The target is a Fic family protein from Betaproteobacteria, and the sequence shown may be only one domain of it.

Target sequence: MRQVSQTGDWNEWCQFFFEAIYWQAVHNLEIAQSIHALYEEMKFIFTQTLSSKHSLAVLDFVFTYPVFRNSRLSELANIPPATANRFTKALLEKGILTLKEEASGRKSALYSFDRMMKLVRV

Starting design, a 68-residue minibinder: QSLYTPEVIKFTAEGLGIIKIGIKNKSKEEIKQLLRKFYEEKVKKASEPDNIEKMYYFLLQVVDWNMQ

Predicted complex (target, then binder):
Amino acid sequence: MRQVSQTGDWNEWCQFFFEAIYWQAVHNLEIAQSIHALYEEMKFIFTQTLSSKHSLAVLDFVFTYPVFRNSRLSELANIPPATANRFTKALLEKGILTLKEEASGRKSALYSFDRMMKLVRV
Amino acid sequence: QSLYTPEVIKFTAEGLGIIKIGIKNKSKEEIKQLLRKFYEEKVKKASEPDNIEKMYYFLLQVVDWNMQ
Repeated sequence: MRQVSQTGDWNEWCQFFFEAIYWQAVHNLEIAQSIHALYEEMKFIFTQTLSSKHSLAVLDFVFTYPVFRNSRLSELANIPPATANRFTKALLEKGILTLKEEASGRKSALYSFDRMMKLVRV
Repeated sequence: QSLYTPEVIKFTAEGLGIIKIGIKNKSKEEIKQLLRKFYEEKVKKASEPDNIEKMYYFLLQVVDWNMQ
């Protein structure tokens, strides 16, 4: 004779754990999809703001390294420092980047893409 | 479209899951090692290995931001 109530109790516990795991995976997927939606929005904005053949390379850099020094943008995107400075100033004026540290001595300015940072704080 | 295809989105979501679980009981370095192994397995089968690599670098930084 099967114990339906004991089997039902184990099924209910399994269902609870599967639902918890499922909702965590759904939440992580929603974060990743929000990043993608932000990227599509910013693709248009970066192209118009920077008006440069480098616009998509800068976009990909900012989405890969959303906290960065101007020197790292110049180095990794292979852009002259003056050009990188002009680009980050334009994005700062649009409110897309936030200045975290001004340039001083040997350190270039530090910028943050705060809309991305808000999505990935777990 | 160039960076965030369905494959890249799934990789990113799974990587975020690894970080969220690992934060509970692992060091920053242990989580980065798990992400590296995860990346190495996924990139072998990836149709877009360059974008997977970019998201791997991104996920390493998410660890840094969440584990001061």

The structures and binding effects described here were all computed, not measured.

## Variant 1: K20->S

This variant changed K20, in the binder's first helix, to serine, and was predicted to bind much worse than the starting design. The lysine had lain against the target's Q24. No reliable placement was predicted for the serine version, so its new contacts cannot be read. A likely reason is reach: serine is short and uncharged, and gives up most of lysine's long, flexible chain. The starting design remained the best design so far.

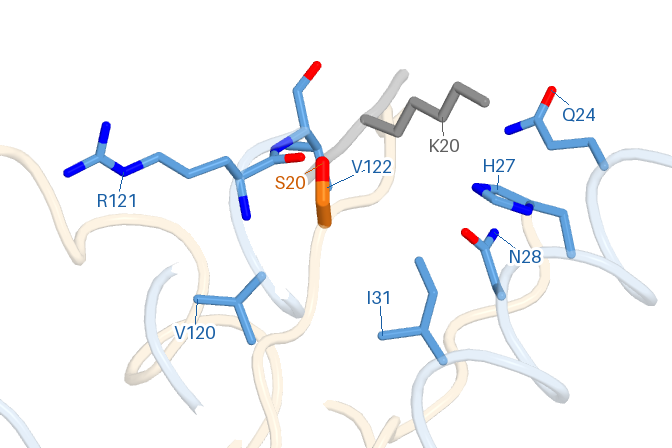
K20->S, laid onto the earlier design's pose, with the old side chain gray, the new one orange and target residues including Q24, H27 and N28 blue. Throughout, dashed lines are the polar contacts of just the one model drawn; the text counts only contacts that most of the models share.

## Variant 2: Q61->N

Here Q61, in the binder's third helix, became asparagine. Predicted affinity was much lower than for the best design so far, which was kept. The glutamine side chain had hydrogen-bonded to the backbone of the target's T64 and rested against Y65. Asparagine carries the same amide group on a chain one carbon shorter, so it probably covers less of this spot. The variant's own pose was too uncertain to show what replaced those contacts.

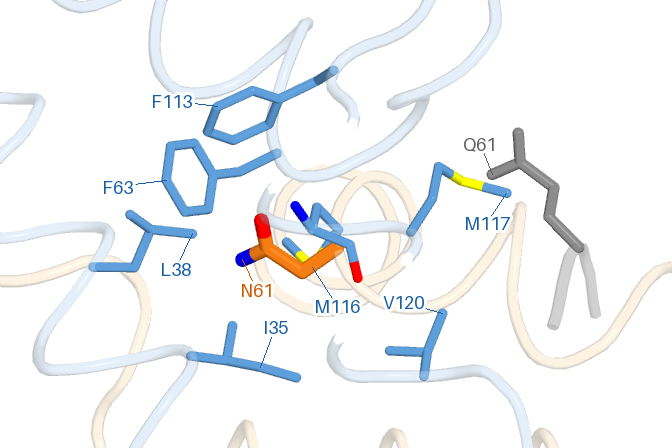
Q61->N, laid onto the earlier design's pose, with target residues including F63, M116, M117 and V120.

## Variant 3: K54->Q

With K54 in the third helix changed to glutamine, the variant was predicted to bind worse than the best design so far, a plain loss rather than a large one. K54 had formed a salt bridge with the target's D60 and packed against T64. Glutamine is polar but neutral, so the salt bridge was gone, and only marginal contact with D60 and T64 remained. The binder's K20 gained contact with N28, while Q61 lost its hydrogen bond to the backbone of T64. The missing charge pair is the likeliest reason for the drop. The starting design was carried forward again.

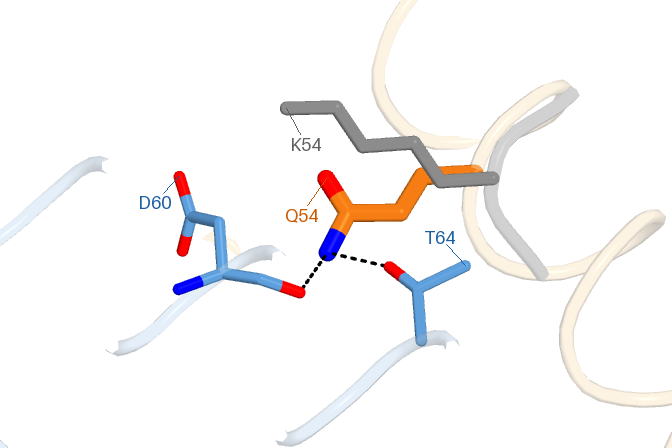
K54->Q beside the target's D60 and T64.

## Variant 4: L3->M/Q61->N

Two edits came together: L3, in the loop before the first helix, became methionine, and Q61 became asparagine. Predicted affinity fell far below that of the best design so far, which did not change. L3 had packed on the target's Y39, and Q61 had made the T64 and Y65 contacts already described. Q61->N alone had been predicted to be much worse, so it could account for this result by itself. What L3->M contributed cannot be separated out, and the pose was too unsure to help.

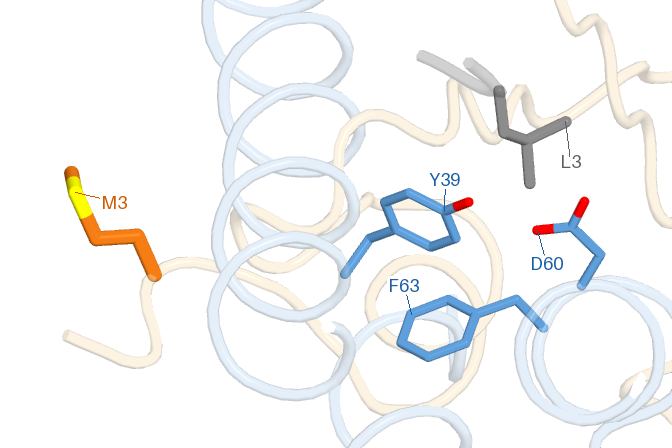
L3->M, laid onto the earlier design's pose, with the target's Y39, D60 and F63.

## Variant 5: Y4->W

Y4, also in the opening loop, became tryptophan, and the variant was predicted to bind worse than the best design so far. The tyrosine had sat among the target's I35, H36, Y39 and F63. Tryptophan kept the first three contacts but lost F63, even though K20 and I23 of the binder both picked up contact with V122. Tryptophan is aromatic too, but larger, and perhaps fits this spot less well. The starting design stayed in place.

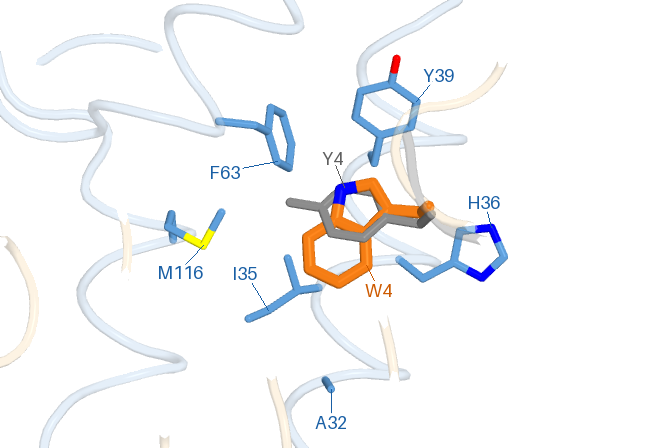
Y4->W among target residues including I35, H36, Y39 and F63.

## Variant 6: K20->S/Q61->N

This variant joined two edits already seen singly, serine at K20 and asparagine at Q61. It was predicted to bind much worse than the best design so far, so nothing was carried forward. The original side chains had touched the target at separate places, K20 at Q24 and Q61 at T64 and Y65. Each edit alone had given a large predicted loss, and shortening both side chains offered no sign of a rescue. Neither new residue had a dependable position.

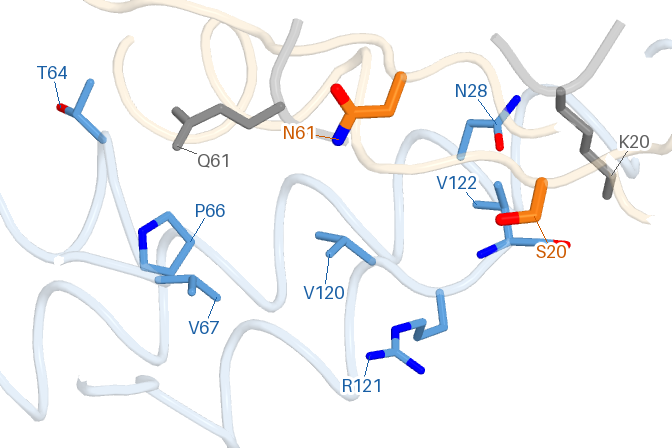
K20->S and Q61->N, laid onto the earlier design's pose, with target residues including N28, T64, P66 and V122.

## Variant 7: I19->L

I19, in the first helix, was changed to leucine. Predicted affinity was much lower, and the best design so far was retained. Isoleucine and leucine are equally greasy and have the same number of atoms; they differ only in where the chain branches. I19 had no steady contact with the target, so the interface does not explain why such a mild edit should cost so much.

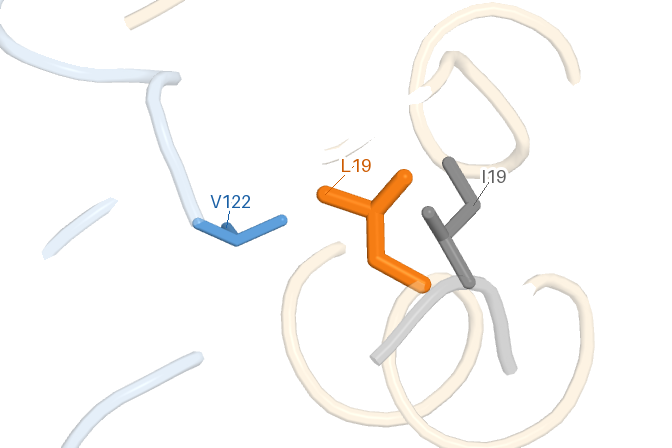
I19->L, laid onto the earlier design's pose, with the target's V122.

## Variant 8: K20->Y

In this variant K20 became tyrosine, and it too was predicted to bind much worse than the best design so far. Lysine's contact with the target's Q24 was replaced by nothing that could be read with confidence. Tyrosine is large, so lack of bulk cannot be the whole story at this position. Serine and tyrosine both lack lysine's long, flexible, charged chain, and that shared loss is the more likely reason. The starting design was still the one to beat.

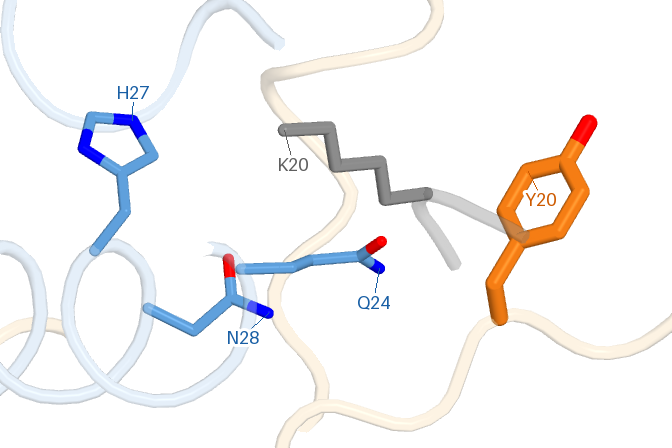
K20->Y, laid onto the earlier design's pose, with the target's Q24, H27 and N28.

## Variant 9: F58->Y

F58, in the third helix, became tyrosine, and the variant was predicted to bind worse than the best design so far, which was kept. The phenylalanine had packed against the target's I35, P66, M116 and V120, a largely greasy patch. Tyrosine keeps the ring but adds a polar hydroxyl, which probably suits such surroundings less well. The model gave no trustworthy position for the new side chain.

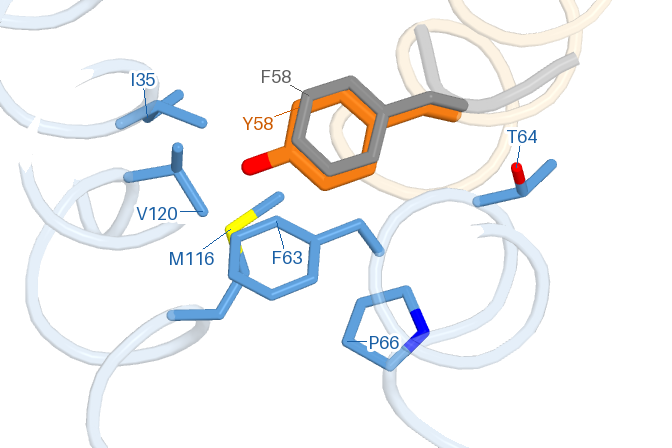
F58->Y with target residues including I35, P66, M116 and V120.

## Variant 10: L16->K

L16, in the first helix, was replaced by lysine, with a large predicted loss of affinity against the best design so far. The leucine had rested on the target's N28 and I31. Lysine brings a positive charge to a place where a greasy side chain had met I31, a likely mismatch. No clear binding pose emerged, and the starting design went forward unchanged.

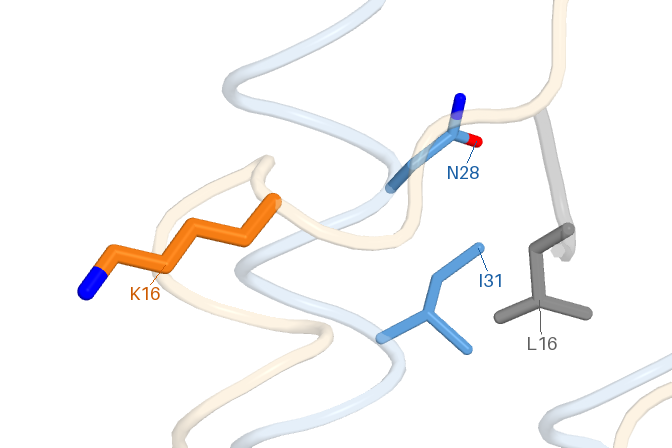
L16->K, laid onto the earlier design's pose, with the target's N28 and I31.

## Variant 11: K54->T/Y57->E

Two third-helix edits were made at once: K54 to threonine and Y57 to glutamate. The variant was predicted to bind much worse, and the best design so far stood. K54 had supplied the salt bridge to the target's D60, while Y57 had only grazed T64 and Y65. Threonine cannot form that salt bridge, and glutamate adds a negative charge to the same helix, near D60's region of the target. Either edit could have contributed, and no variant here separates them.

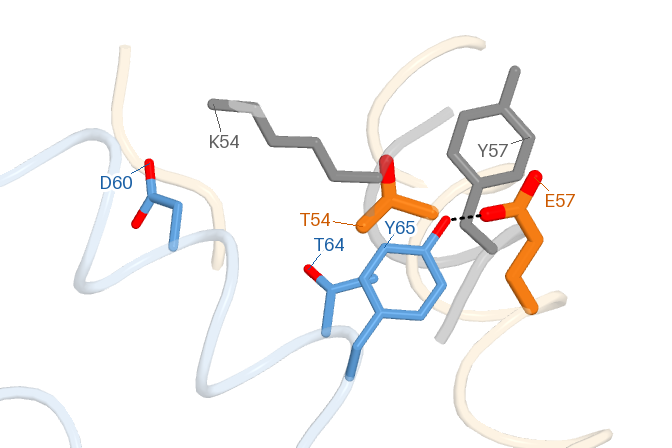
K54->T and Y57->E with the target's D60, T64 and Y65.

## Variant 12: I19->M

I19 was changed again, this time to methionine, and predicted affinity was again much lower than for the best design so far. Methionine is greasy but unbranched and more flexible. As with leucine, the original isoleucine had no steady target contact to lose, so the contacts leave the result unexplained. The starting design was retained.

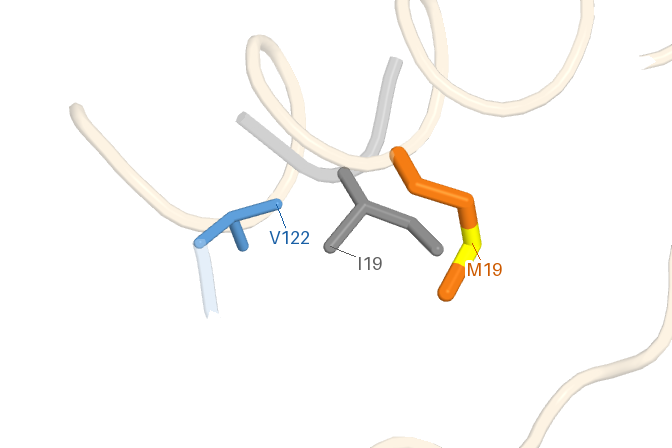
I19->M, laid onto the earlier design's pose, with the target's V122.

## Variant 13: L16->I

This variant replaced L16 with isoleucine and was predicted to bind much better than the starting design, so it became the best design so far. Isoleucine kept the same contacts, with the target's N28 and I31. Elsewhere, S2 gained a hydrogen bond to E40, and K20 moved from Q24 to N28 and V122. Against that, Q61 lost its hydrogen bond to the backbone of T64, and W65 lost contact with P66. Keeping a greasy side chain fits the site, but this mixed balance does not explain so large a gain.

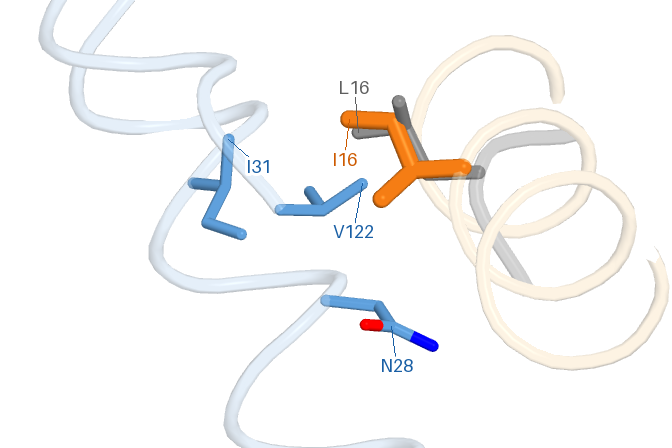
L16->I with the target's N28, I31 and V122.

## Variant 14: Y4->F/K20->S

Built on the isoleucine-16 design, this variant changed Y4 to phenylalanine and K20 to serine. It was predicted to bind much worse, and the isoleucine-16 design was kept. Y4 had packed on the target's I35, H36, Y39 and F63; K20 now hydrogen-bonded to H27 and N28 and also touched V122. Serine lacks the length and charge of lysine, and had already looked costly alone in the starting design. The effect of losing tyrosine's hydroxyl therefore stays unknown.

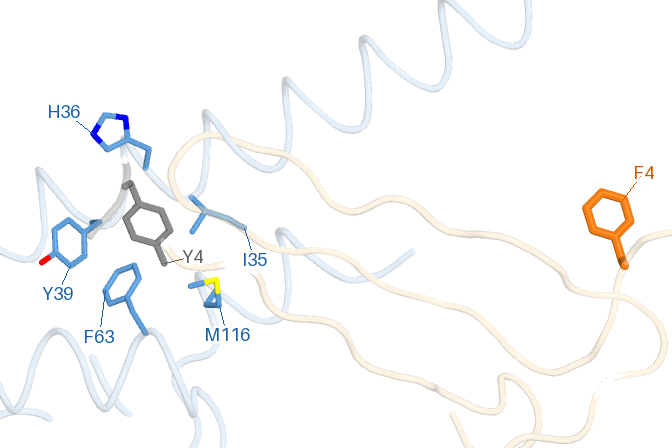
Y4->F, laid onto the earlier design's pose, with target residues including I35, H36, Y39 and F63.

## Variant 15: I21->E/W65->Y

I21 in the first helix became glutamate, and W65 in the third became tyrosine. Together they were predicted to bind better than the isoleucine-16 design, and both edits were carried forward. I21 had no steady target contact, and E21 came only marginally near Q24. W65 had packed on M117, V120 and R121, with its side chain hydrogen-bonded to the backbone of M117 and its own backbone bonded to R121. Y65 kept only the packing on M117 and R121. Q61 gained a hydrogen bond to the backbone of V67. The contacts do not clearly explain the gain, nor show which edit deserves credit.

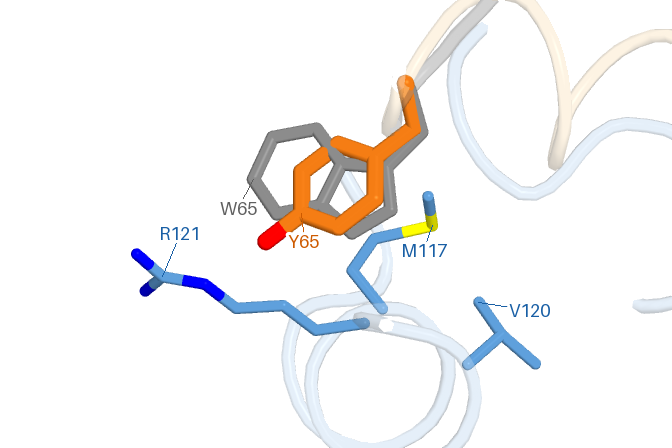
W65->Y with the target's M117, V120 and R121.

## Variant 16: A13->D/Q61->N

Starting from the new best design, A13 in the first helix became aspartate and Q61 became asparagine. Predicted affinity was much lower, so neither edit was kept. A13 had packed on the target's L29; D13 made only slight contact with N28 and A32, and the neighboring I16 lost N28. N61 hydrogen-bonded to the backbone of T64, but gave up the packing on Y65 and P66 and the bond to V67. A charge replacing a small greasy side chain may have hurt, but the shared blame cannot be divided.

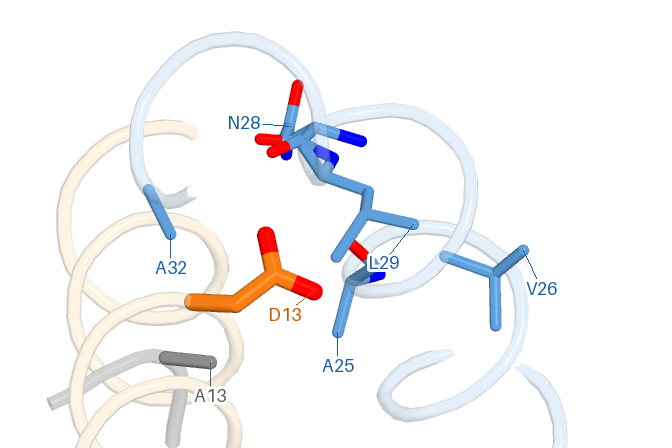
A13->D with target residues including N28, L29 and A32.

## Variant 17: L3->F/M55->K

Here L3 became phenylalanine and M55, in the third helix, became lysine. The pair was predicted to bind much worse than the best design so far, which was unchanged. L3 had packed on the target's Y39, and M55 had only brushed F63. Phenylalanine is bulkier than leucine, and lysine puts a charge where methionine had been greasy. Either change might matter, but with no settled pose and no single-edit variant, the cause remains open.

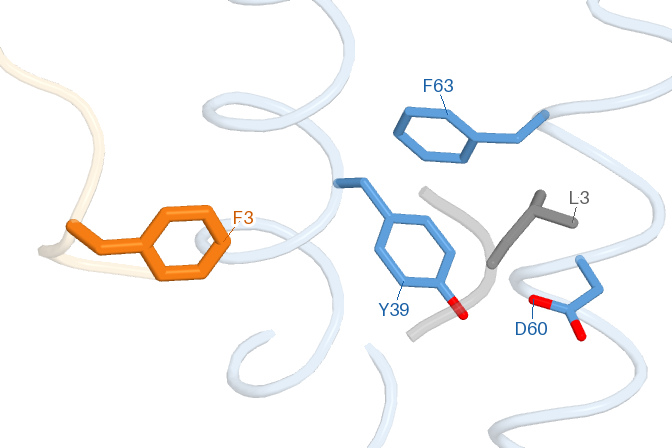
L3->F, laid onto the earlier design's pose, with the target's Y39, D60 and F63.

## Variant 18: A13->P/F58->L

A13 became proline and F58 became leucine, and the variant was predicted to bind much worse than the best design so far. A13 had packed on the target's L29, and F58 on I35, T64, P66, M116 and V120. Proline tends to disrupt a helix when placed within one, while leucine is greasy but lacks phenylalanine's ring. Both are plausible costs, and they cannot be told apart here. Neither edit was carried forward.

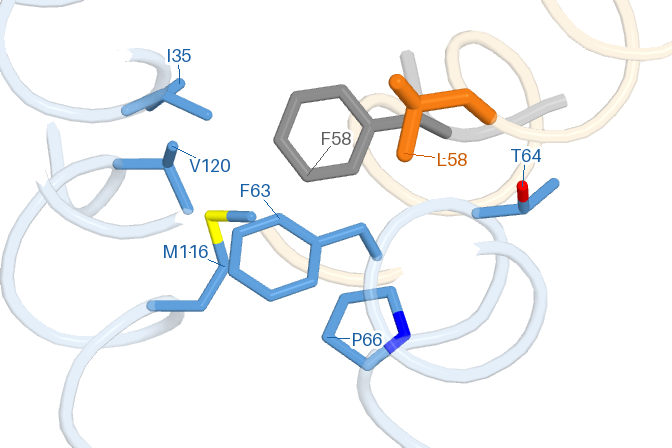
F58->L, laid onto the earlier design's pose, with target residues including I35, P66, M116 and V120.

## The final design

The overall best was the design carrying L16->I, I21->E and W65->Y, with a large predicted gain in affinity over the start.

Final design: QSLYTPEVIKFTAEGIGIIKEGIKNKSKEEIKQLLRKFYEEKVKKASEPDNIEKMYYFLLQVVDYNMQ

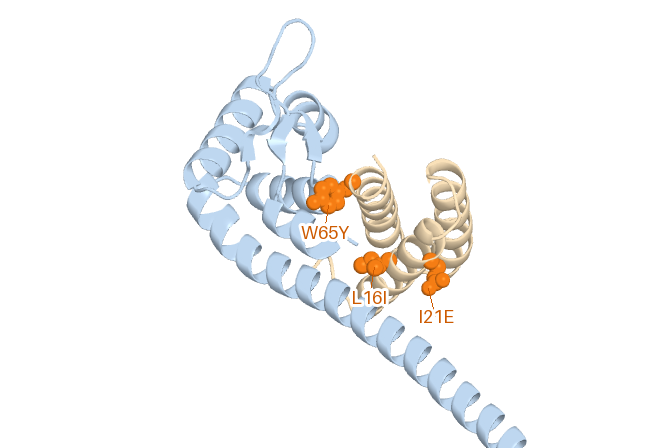
The whole final complex, with the target pale blue, the binder pale orange, and the side chains that differ from the start as orange spheres.

## What this target wants from a binder

The predictions favor a binder that lays its first and third helices, plus the opening loop, across this site. At position 16, facing N28 and I31, they favor a greasy side chain: isoleucine over leucine, and leucine over charged lysine. Position 20 favors lysine, since both serine and tyrosine gave large predicted losses.

On the third helix, position 54 favors a positive charge opposite D60. Position 58 favors phenylalanine over tyrosine against the greasy patch around I35, P66, M116 and V120; leucine there is unresolved. Position 61 favors glutamine, as its shorter relative looked costly alone and in every combination. In the opening loop, Y4 beat tryptophan beside I35, H36, Y39 and F63, while phenylalanine there was never isolated.

Other lessons are looser. I19 seems best left alone, though its contacts do not say why. Tyrosine at 65 and glutamate at 21 were favored only as a pair. Aspartate or proline at 13, and methionine or phenylalanine at 3, appeared only in losing pairs, so caution is reasonable but blame is not proven. I9, T12, V62 and N66 also touch the target in the final model, but were never varied.